# Varying a nanobody against an AsnC family protein

Target, an AsnC family protein from Streptomyces: MSSNGGPDDSGEEGPHPELCDFCGAVIPGGTVEWLALVRDSSAIHAVDPRLNGKRMLVGCSREHLARLVEQYKCRPFVAAELWAGKIMRALQRHPEGISEEDLAAETGLSAEQVQRAVMWHNIEARRWLEQYGQNEDDGHDGSQ

Starting nanobody, numbered sequentially along its chain: EVQLVESGGGLVQAGGSLRLSCVASGITIKSRNMAWYRQPPGNERDWVATITEYGTIYADSVKGRFTVSRDNAKNTLYLQMNSLEPEDTATYYCWDREDDIWGQGTLVTVSS

Here is the predicted structure of the unmutated complex.
């Protein structure tokens, strides 16, 4: 069962239909009809790393999906946030610690990206939570 | 106010061991991302290791020889340094990036 704002609740086993990410309404018929894949730098996927940085949105109507997509377009995409998520997941597998080189190899990040992501996690995540502000960190979507 | 105080530096022969302490006041170090840096004589400050809520990342040059730990009850960050080499000679600093606070540093000299 999915619990977070992530998509991918489509596997129907027993009586569990999809819910609209916008309003929470049950989507009838067991088939999700309104889907979108949006960028989300906070999204780390447990199974398929190619989906890291992406979130599947489910809407009960075209209008609700469009509103969801617009909400995500207004959110900053911060590359360092995504890199920090990959690093945190890797660190959980190494309770004894890990070298910068081995961490970079495991996450696919450069040493510079690792350093920036650790810095971002300390400062920008806490600052964001306190102020509900956004932080643009690379040349991606600087619309905040 | 936040303050970090390092101690435990000194003169040690190559191959020896030393443990540095960084006592924090004004903050609780539990779960904070904190780091050790060092500054060799006449050189820029180099990163040594970062400890996070989820684990520790080491510079390649010290992995396997240095270990970072913290004692939350004493609000103290430690750097255990083993198999010391002359190249480890430096002033060692602990750092809390969130508040941008550095300690005064503690000098480690490794003789050959």
């Amino acid at each position: 069962m999915s619990s977070n704002g992530g998509p991918d609740d489509s596997g129907e086993e027993g009586p569990h239909p999809e819910l609209c990410d916008f309003c929470g309404a049950v989507i009838p018929g067991g088939t999700v009809e309104w889907l979108a894949l949006v960028r989300d730098s906070s999204a780390i996927h447990a199974v398929d790393p190619r989906l890291n940085g992406k979130r599947m949105l489910v809407g009960c109507s075209r209008e609700h999906l469009a509103r969801l997509v617009e909400q995500y377009k207004c959110r900053p995409f911060v590359a360092a946030e995504l890199w920090a998520g990959k690093i945190m997941r890797a660190l959980q597998r190494h309770p004894e610690g890990i070298s910068e080189e081995d961490l970079a190899a495991e996450t696919g990040l450069s040493a510079e990206q690792v350093q920036r992501a650790v810095m971002w996690h300390n400062i920008e995540a806490r600052r964001w939570l306190e102020q509900y502000g956004q932080n643009e960190d690379d040349g991606h979507d600087g619309s905040q | 106010e936040v303050q970090l105080v390092e101690s435990g530096g000194g003169l040690v022969q190559a191959g020896g061991s030393l443990r540095l302490s960084c006592v924090a006041s004004g903050i609780t170090i539990k779960s904070r991302n904190m780091a050790w840096y060092r500054q060799p004589p006449g050189n820029e400050r180099d990163w040594v290791a970062t400890i996070t809520e989820y684990g520790t990342i080491y510079a390649d040059s010290v992995k396997g020889r240095f270990t970072v730990s913290r004692d939350n009850a004493k609000n103290t960050l430690y750097l255990q340094m083993n198999s010391l080499e002359p190249e480890d000679t430096a002033t060692y600093y602990c750092w809390d990036r969130e508040d941008d606070i550095w300690g005064q540093g503690t000098l480690v000299t490794v003789s050959s």

All structures here are computed, and so is every verdict on whether a change helps, harms or spares binding.

## Tyr54→Met

The nanobody's Tyr54, in CDR2, lies against target residues Met88, Leu91 and Gln92. What happens when methionine replaces the ring?

The change is predicted to be neutral, so the starting design remains the running best. Met54 keeps only the Met88 contact, suggesting that a flexible hydrophobic chain can do enough here.

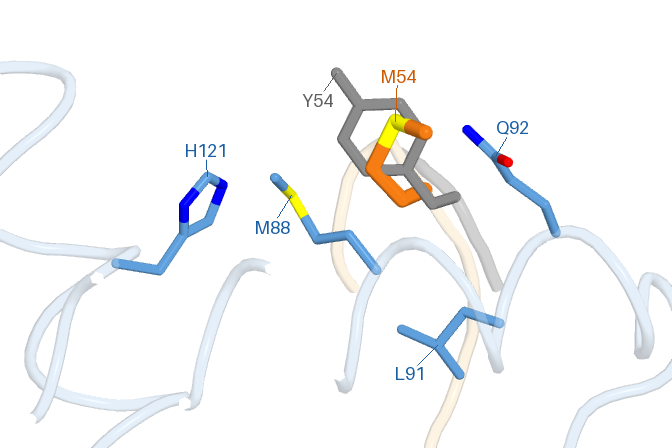
Tyr54→Met beside Met88, Leu91, Gln92 and His121, with the old side chain gray, the new one orange and target residues blue. The close-ups each come from a single predicted structure, whose polar contacts are dashed; the text follows the consensus of the predictions, so the two can differ.

## Gly55→Leu

Next door, Gly55 just brushes the target's Leu91. How does a leucine fare there?

It underperforms in silico, and no reliable binding pose emerges. There may be no room for a side chain, or the loop may need backbone angles that suit glycine.

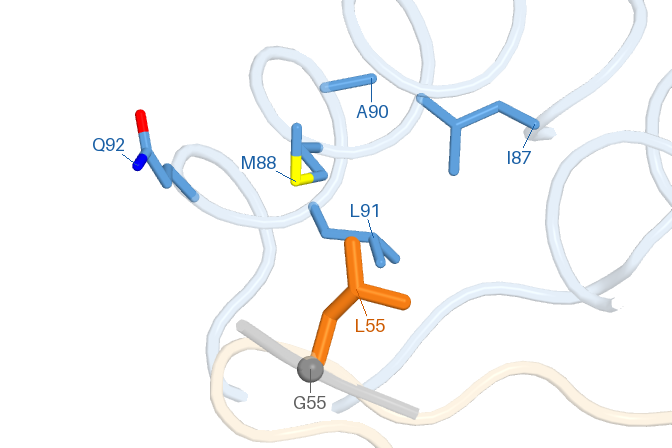
Gly55→Leu overlaid on the earlier pose, near target Ile87, Met88 and Leu91.

## Ala59→Lys

Ala59, also in CDR2, makes no lasting contact with the target. Does a lysine there matter?

This variant outperforms the start in silico and becomes the running best. Lys59 has no steady partner either, so contacts do not explain the gain. Its positive charge might ease the approach of neighboring Asp60 to the target's Glu100 and Glu101.

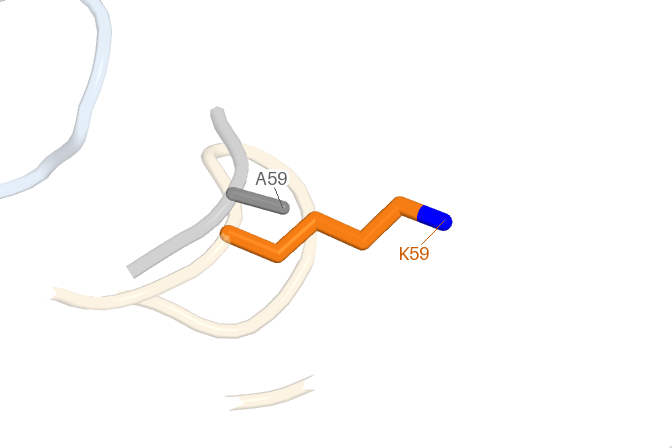
Ala59→Lys, with no target residue near enough to draw.

## Thr50→Phe

In the running best, Thr50 of CDR2 only grazes the target's Val118. What does a large aromatic ring do here?

The predicted effect is neutral, and threonine stays. Phe50 packs against Val118 and Met119, while the nanobody's Arg97 picks up the target's Ile123. More contact does not automatically make a better design.

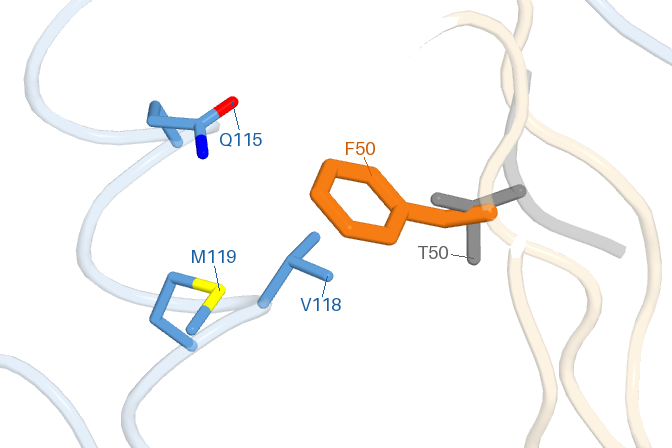
Thr50→Phe beside target Gln115, Val118 and Met119.

## Arg97→Gly

Arg97, in CDR3, rests on the target's Met119. What follows from removing its side chain altogether?

The change is predicted to be beneficial and joins Lys59 in the running best. Gly97 makes only a faint contact with the target's Asn122. Perhaps a long, charged chain was awkward beside hydrophobic Met119, or glycine lets the loop settle more comfortably.

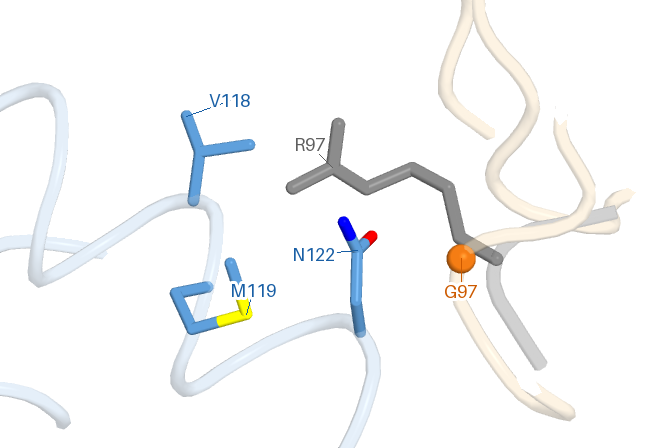
Arg97→Gly near target Val118, Met119 and Asn122.

## Glu98→Gln

Glu98 of CDR3 packs on the target's Asn122 and forms a salt bridge with Arg126. How much does its charge count?

Glutamine is predicted to be neutral and is not adopted. Gln98 hardly reaches Arg126, so the salt bridge appears dispensable.

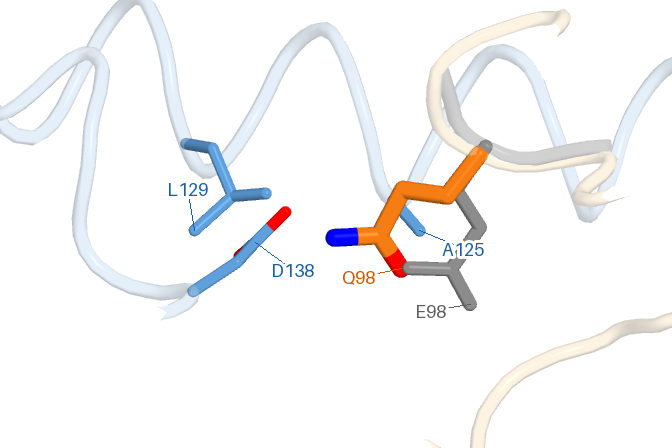
Glu98→Gln, with the earlier binder overlaid on the new pose, near target Ala125, Leu129 and Asp138.

## Ile57→Tyr

Ile57, in CDR2, sits against the target's Leu91, Glu100 and Leu103. How does tyrosine compare?

The variant underperforms the running best in silico. Tyr57 holds no steady target contact, probably because its long, flat ring does not fit where a compact aliphatic chain meets the leucines.

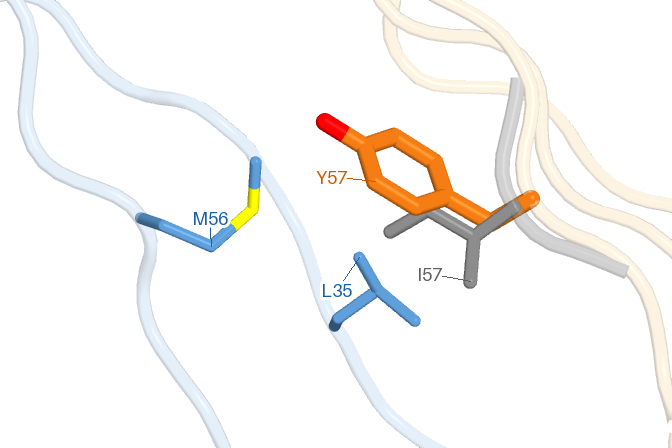
Ile57→Tyr, with the earlier binder overlaid on the new pose, near target Leu35 and Met56.

## Ile57→Pro

And what if the same isoleucine, with its contacts to Leu91, Glu100 and Leu103, becomes proline?

This is predicted to be strongly deleterious, and the complex cannot be modelled with confidence. Proline has less hydrophobic reach and may distort the backbone on either side, where the nanobody's Thr56 and Tyr58 hydrogen-bond to the target.

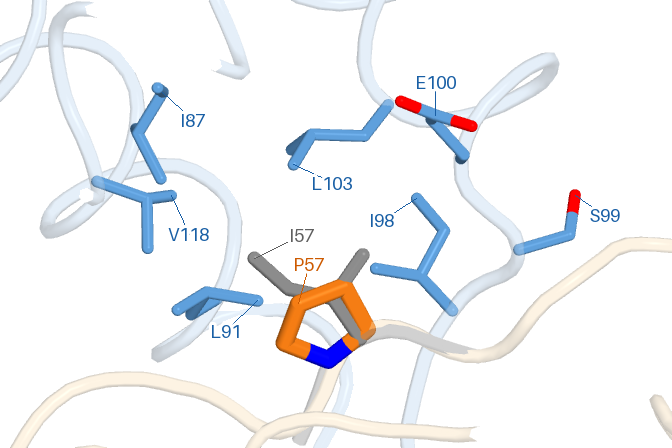
Ile57→Pro overlaid on the earlier pose, near target Leu91, Ile98, Glu100 and Leu103.

## Glu98→Arg

Return to the nanobody's Glu98, which touches the target's Asn122 and pairs with Arg126. What does reversing its charge do?

The prediction is neutral, and glutamate stays. Arg98 lies near the like-charged Arg126, and the pose shifts, which may help accommodate it. As with glutamine, the salt bridge seems to matter little.

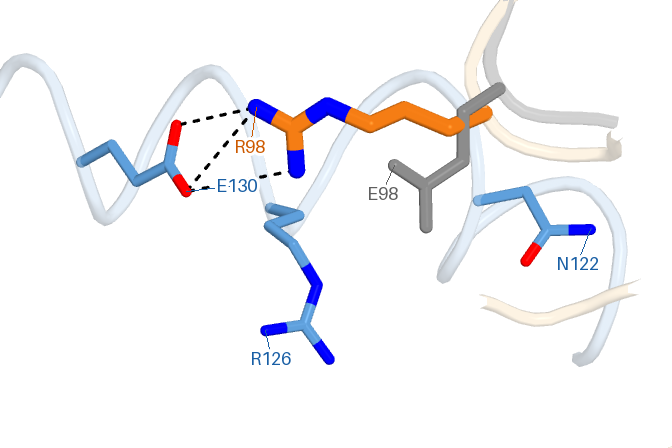
Glu98→Arg near target Asn122, Arg126 and Glu130.

## Tyr58→Val

Tyr58 of CDR2 packs on the target's Gly97 and makes backbone-to-backbone hydrogen bonds with its Ile98 and Glu100. How does valine perform here?

It underperforms by a wide margin in silico. Val58 keeps the backbone bonds but packs on Ser99 instead of Gly97. Elsewhere, the nanobody's Asn33 loses its hydrogen bond to the target's Asn122, and its Lys63 trades packing on Ile98 for a salt bridge with Asp102. The ring may help seat the whole interface.

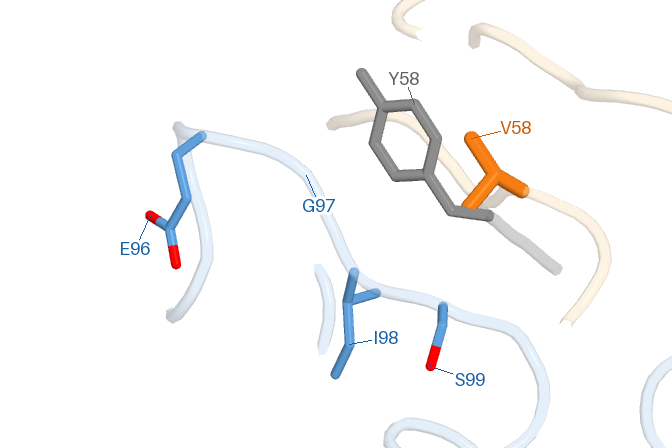
Tyr58→Val beside the target loop from Glu96 to Ser99.

## Lys59→Ala

Lys59 still has no steady target contact. Now that the nanobody carries Gly97, what does going back to alanine do?

The reversal is predicted to be deleterious, so lysine stays. Ala59 is likewise without a partner. The nanobody's Asn33 gains a hydrogen bond to the target's His121, but its Asp60 comes close to the target's Glu100, consistent with lysine tempering repulsion between acids.

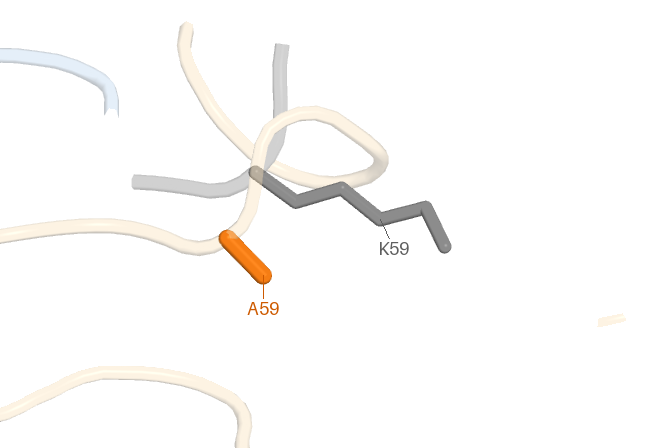
Lys59→Ala, with no target residue within drawing range.

## Thr50→Ile

Thr50 makes only slight contact with the target's Val118. What comes of isoleucine, similarly branched but without the hydroxyl?

In silico, it underperforms badly. Ile50 packs on Val118 and Lys59 gains a salt bridge with the target's Glu100, but that glutamate also loses contact with Ile57 and ends up near Asp60. Since phenylalanine was tolerated, neither bulk nor the missing hydroxyl is a sufficient explanation, and the cause remains unclear.

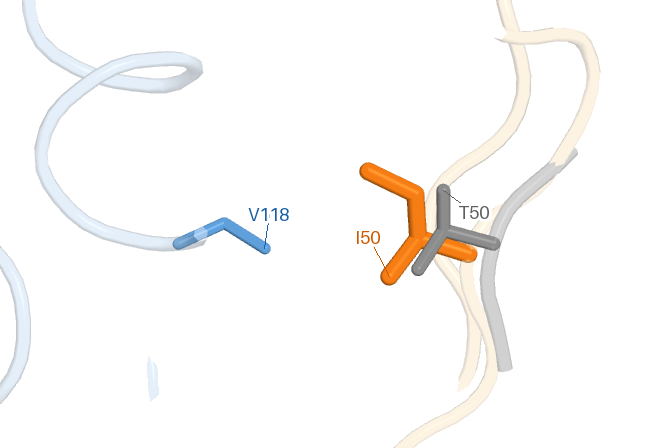
Thr50→Ile beside target Val118.

## Ile57→Lys

Ile57 touches the target's acidic Glu100 as well as Leu91 and Leu103. What would a positive charge do among them?

Lysine is predicted to be severely deleterious, leaving no dependable pose. Burying a charge against leucines is probably costly. Together with tyrosine and proline, this suggests that the site needs both the shape and the hydrophobicity of isoleucine.

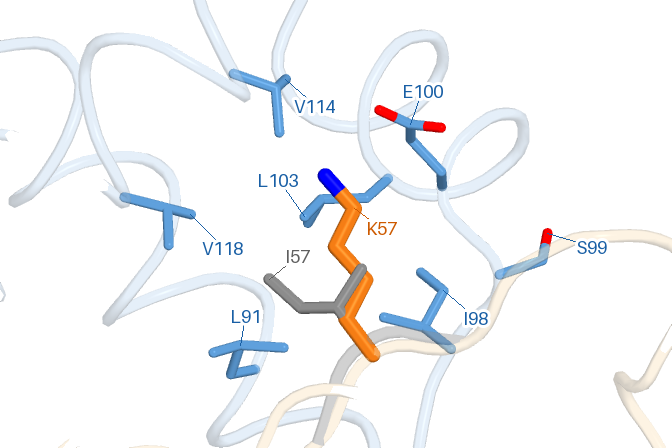
Ile57→Lys overlaid on the earlier pose, near target Leu91, Glu100, Leu103 and Val118.

## Gly55→Met

Gly55 lies at the edge of contact with the target's Leu91. How does flexible, unbranched methionine fare in its place?

The variant greatly underperforms in silico, with no trustworthy pose. Leucine also lost here, so the trouble is probably tight space or a backbone that needs glycine, regardless of branching.

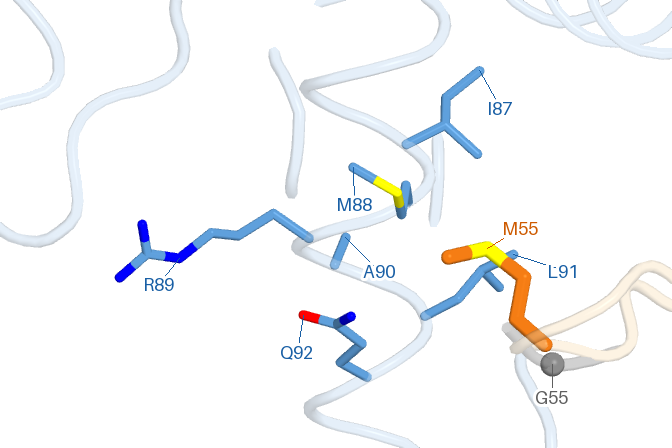
Gly55→Met overlaid on the earlier pose, beside target residues Ile87 to Gln92.

## Arg32→His

Arg32, in CDR1, sits near another positive charge, the target's Arg126. What is the effect of a largely uncharged histidine?

This change is predicted to be neutral and is not carried forward. His32 has no lasting target contact, while Thr50 settles onto the target's Val118. Any repulsion between the arginines seems to cost little.

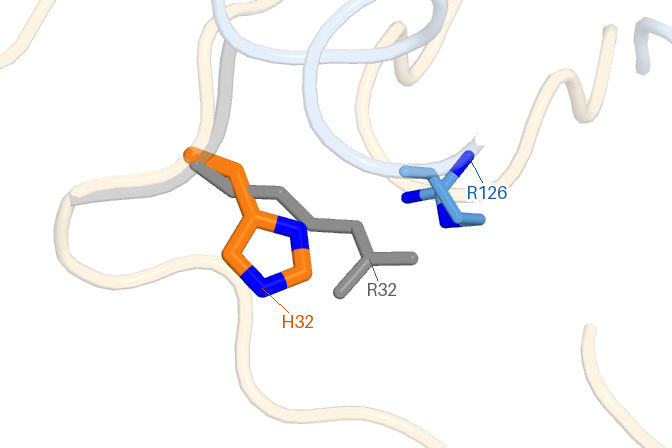
Arg32→His near target Arg126.

## Tyr58→Ser

Tyr58 covers the target's Gly97 while its backbone bonds to Ile98 and Glu100. What if serine, with a hydroxyl but no ring, takes over?

The predicted effect is strongly deleterious, and no convincing pose is found. Neither serine nor valine can stand in for tyrosine, which points to a role for the broad ring against this target loop.

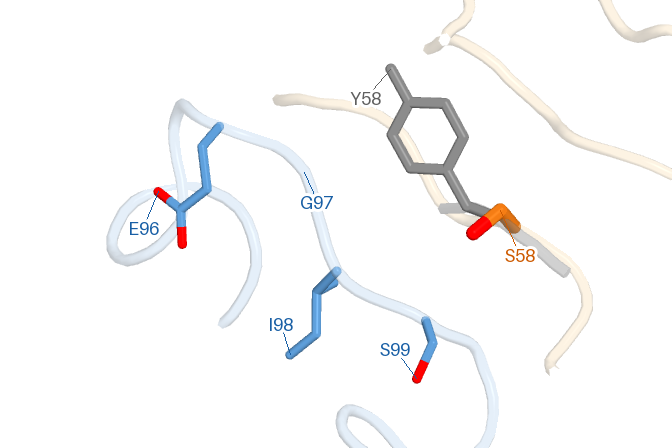
Tyr58→Ser overlaid on the target loop from Glu96 to Ser99.

## Asn33→Trp

Asn33 of CDR1 packs on and hydrogen-bonds to the target's Asn122. What happens with the much larger tryptophan?

The variant outperforms the running best in silico and replaces it. Trp33 packs against Ala84, Ile87, Val118 and His121, hydrogen-bonds to His121, and keeps a link to Asn122 through a backbone hydrogen bond. The indole likely fills a mostly hydrophobic patch that asparagine left uncovered.

The nanobody's Ser31, Arg32 and Thr52 also gain contacts, with His121, Asn122 and Leu91 respectively, although Tyr54 lets go of Gln92 and Ile57 of Glu100.

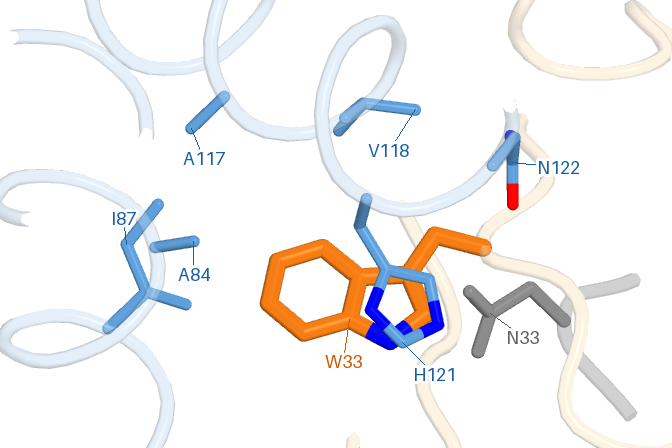
Asn33→Trp among target Ala84, Ile87, Val118, His121 and Asn122.

## Lys59→Pro

With Trp33 in place, Lys59 lightly touches the target's Glu100. What does proline do at this position?

It is predicted to be highly deleterious, so lysine is retained. Pro59 still brushes Glu100, but neighboring Asp60 loses its hydrogen bonds to the backbone of the target's Glu100 and Glu101. Proline removes the charge, as alanine did, and probably also bends this segment out of position.

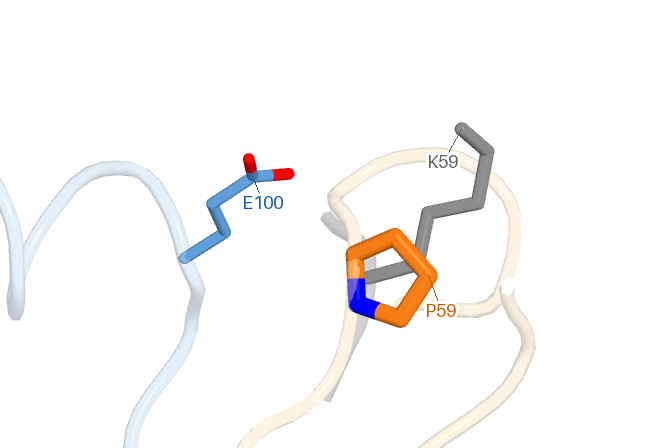
Lys59→Pro beside target Glu100.

## The resulting design

The best design overall carries Asn33→Trp + Ala59→Lys + Arg97→Gly. It far outperforms the start in silico, and its interface is modelled with confidence.

Its sequence: EVQLVESGGGLVQAGGSLRLSCVASGITIKSRWMAWYRQPPGNERDWVATITEYGTIYKDSVKGRFTVSRDNAKNTLYLQMNSLEPEDTATYYCWDGEDDIWGQGTLVTVSS

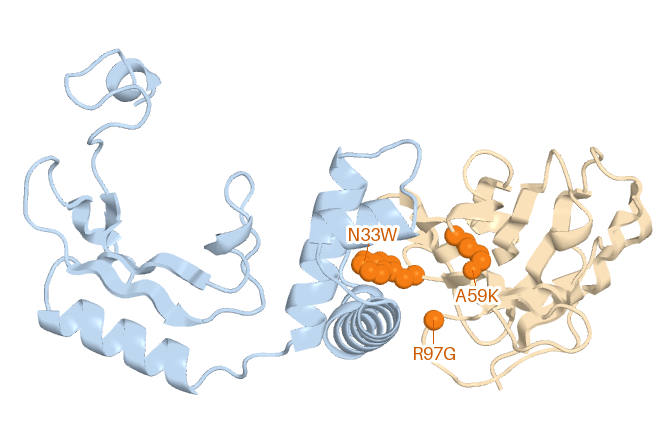
The whole complex, with the target pale blue, the nanobody pale orange and the changed side chains as orange spheres.

## What this target wants from a binder

The predictions favor a binder that grips two features of the target. One is the stretch from Gly97 to Glu101, held by backbone hydrogen bonds from the nanobody's Thr56, Tyr58 and Asp60. This region does best with the aromatic ring at 58, isoleucine at 57 against the target's Leu91 and Leu103, glycine at 55, and lysine at 59 near the target's acids.

The other is the helical surface around the target's Ile87, Val118, His121 and Asn122. Here the predictions favor tryptophan at nanobody position 33, offering both bulk and hydrogen bonding, and glycine over arginine at 97, while Trp95 packs on the target's Gln115, Val118 and Met119.

Nanobody positions 32, 54 and 98 tolerate the substitutions tried, and charge pairing with the target's Arg126 earns little. Position 50 accepts phenylalanine but not isoleucine. The predictions argue against bulky side chains at 55, a ring or charge at 57, small residues at 58, and proline at 57 or 59.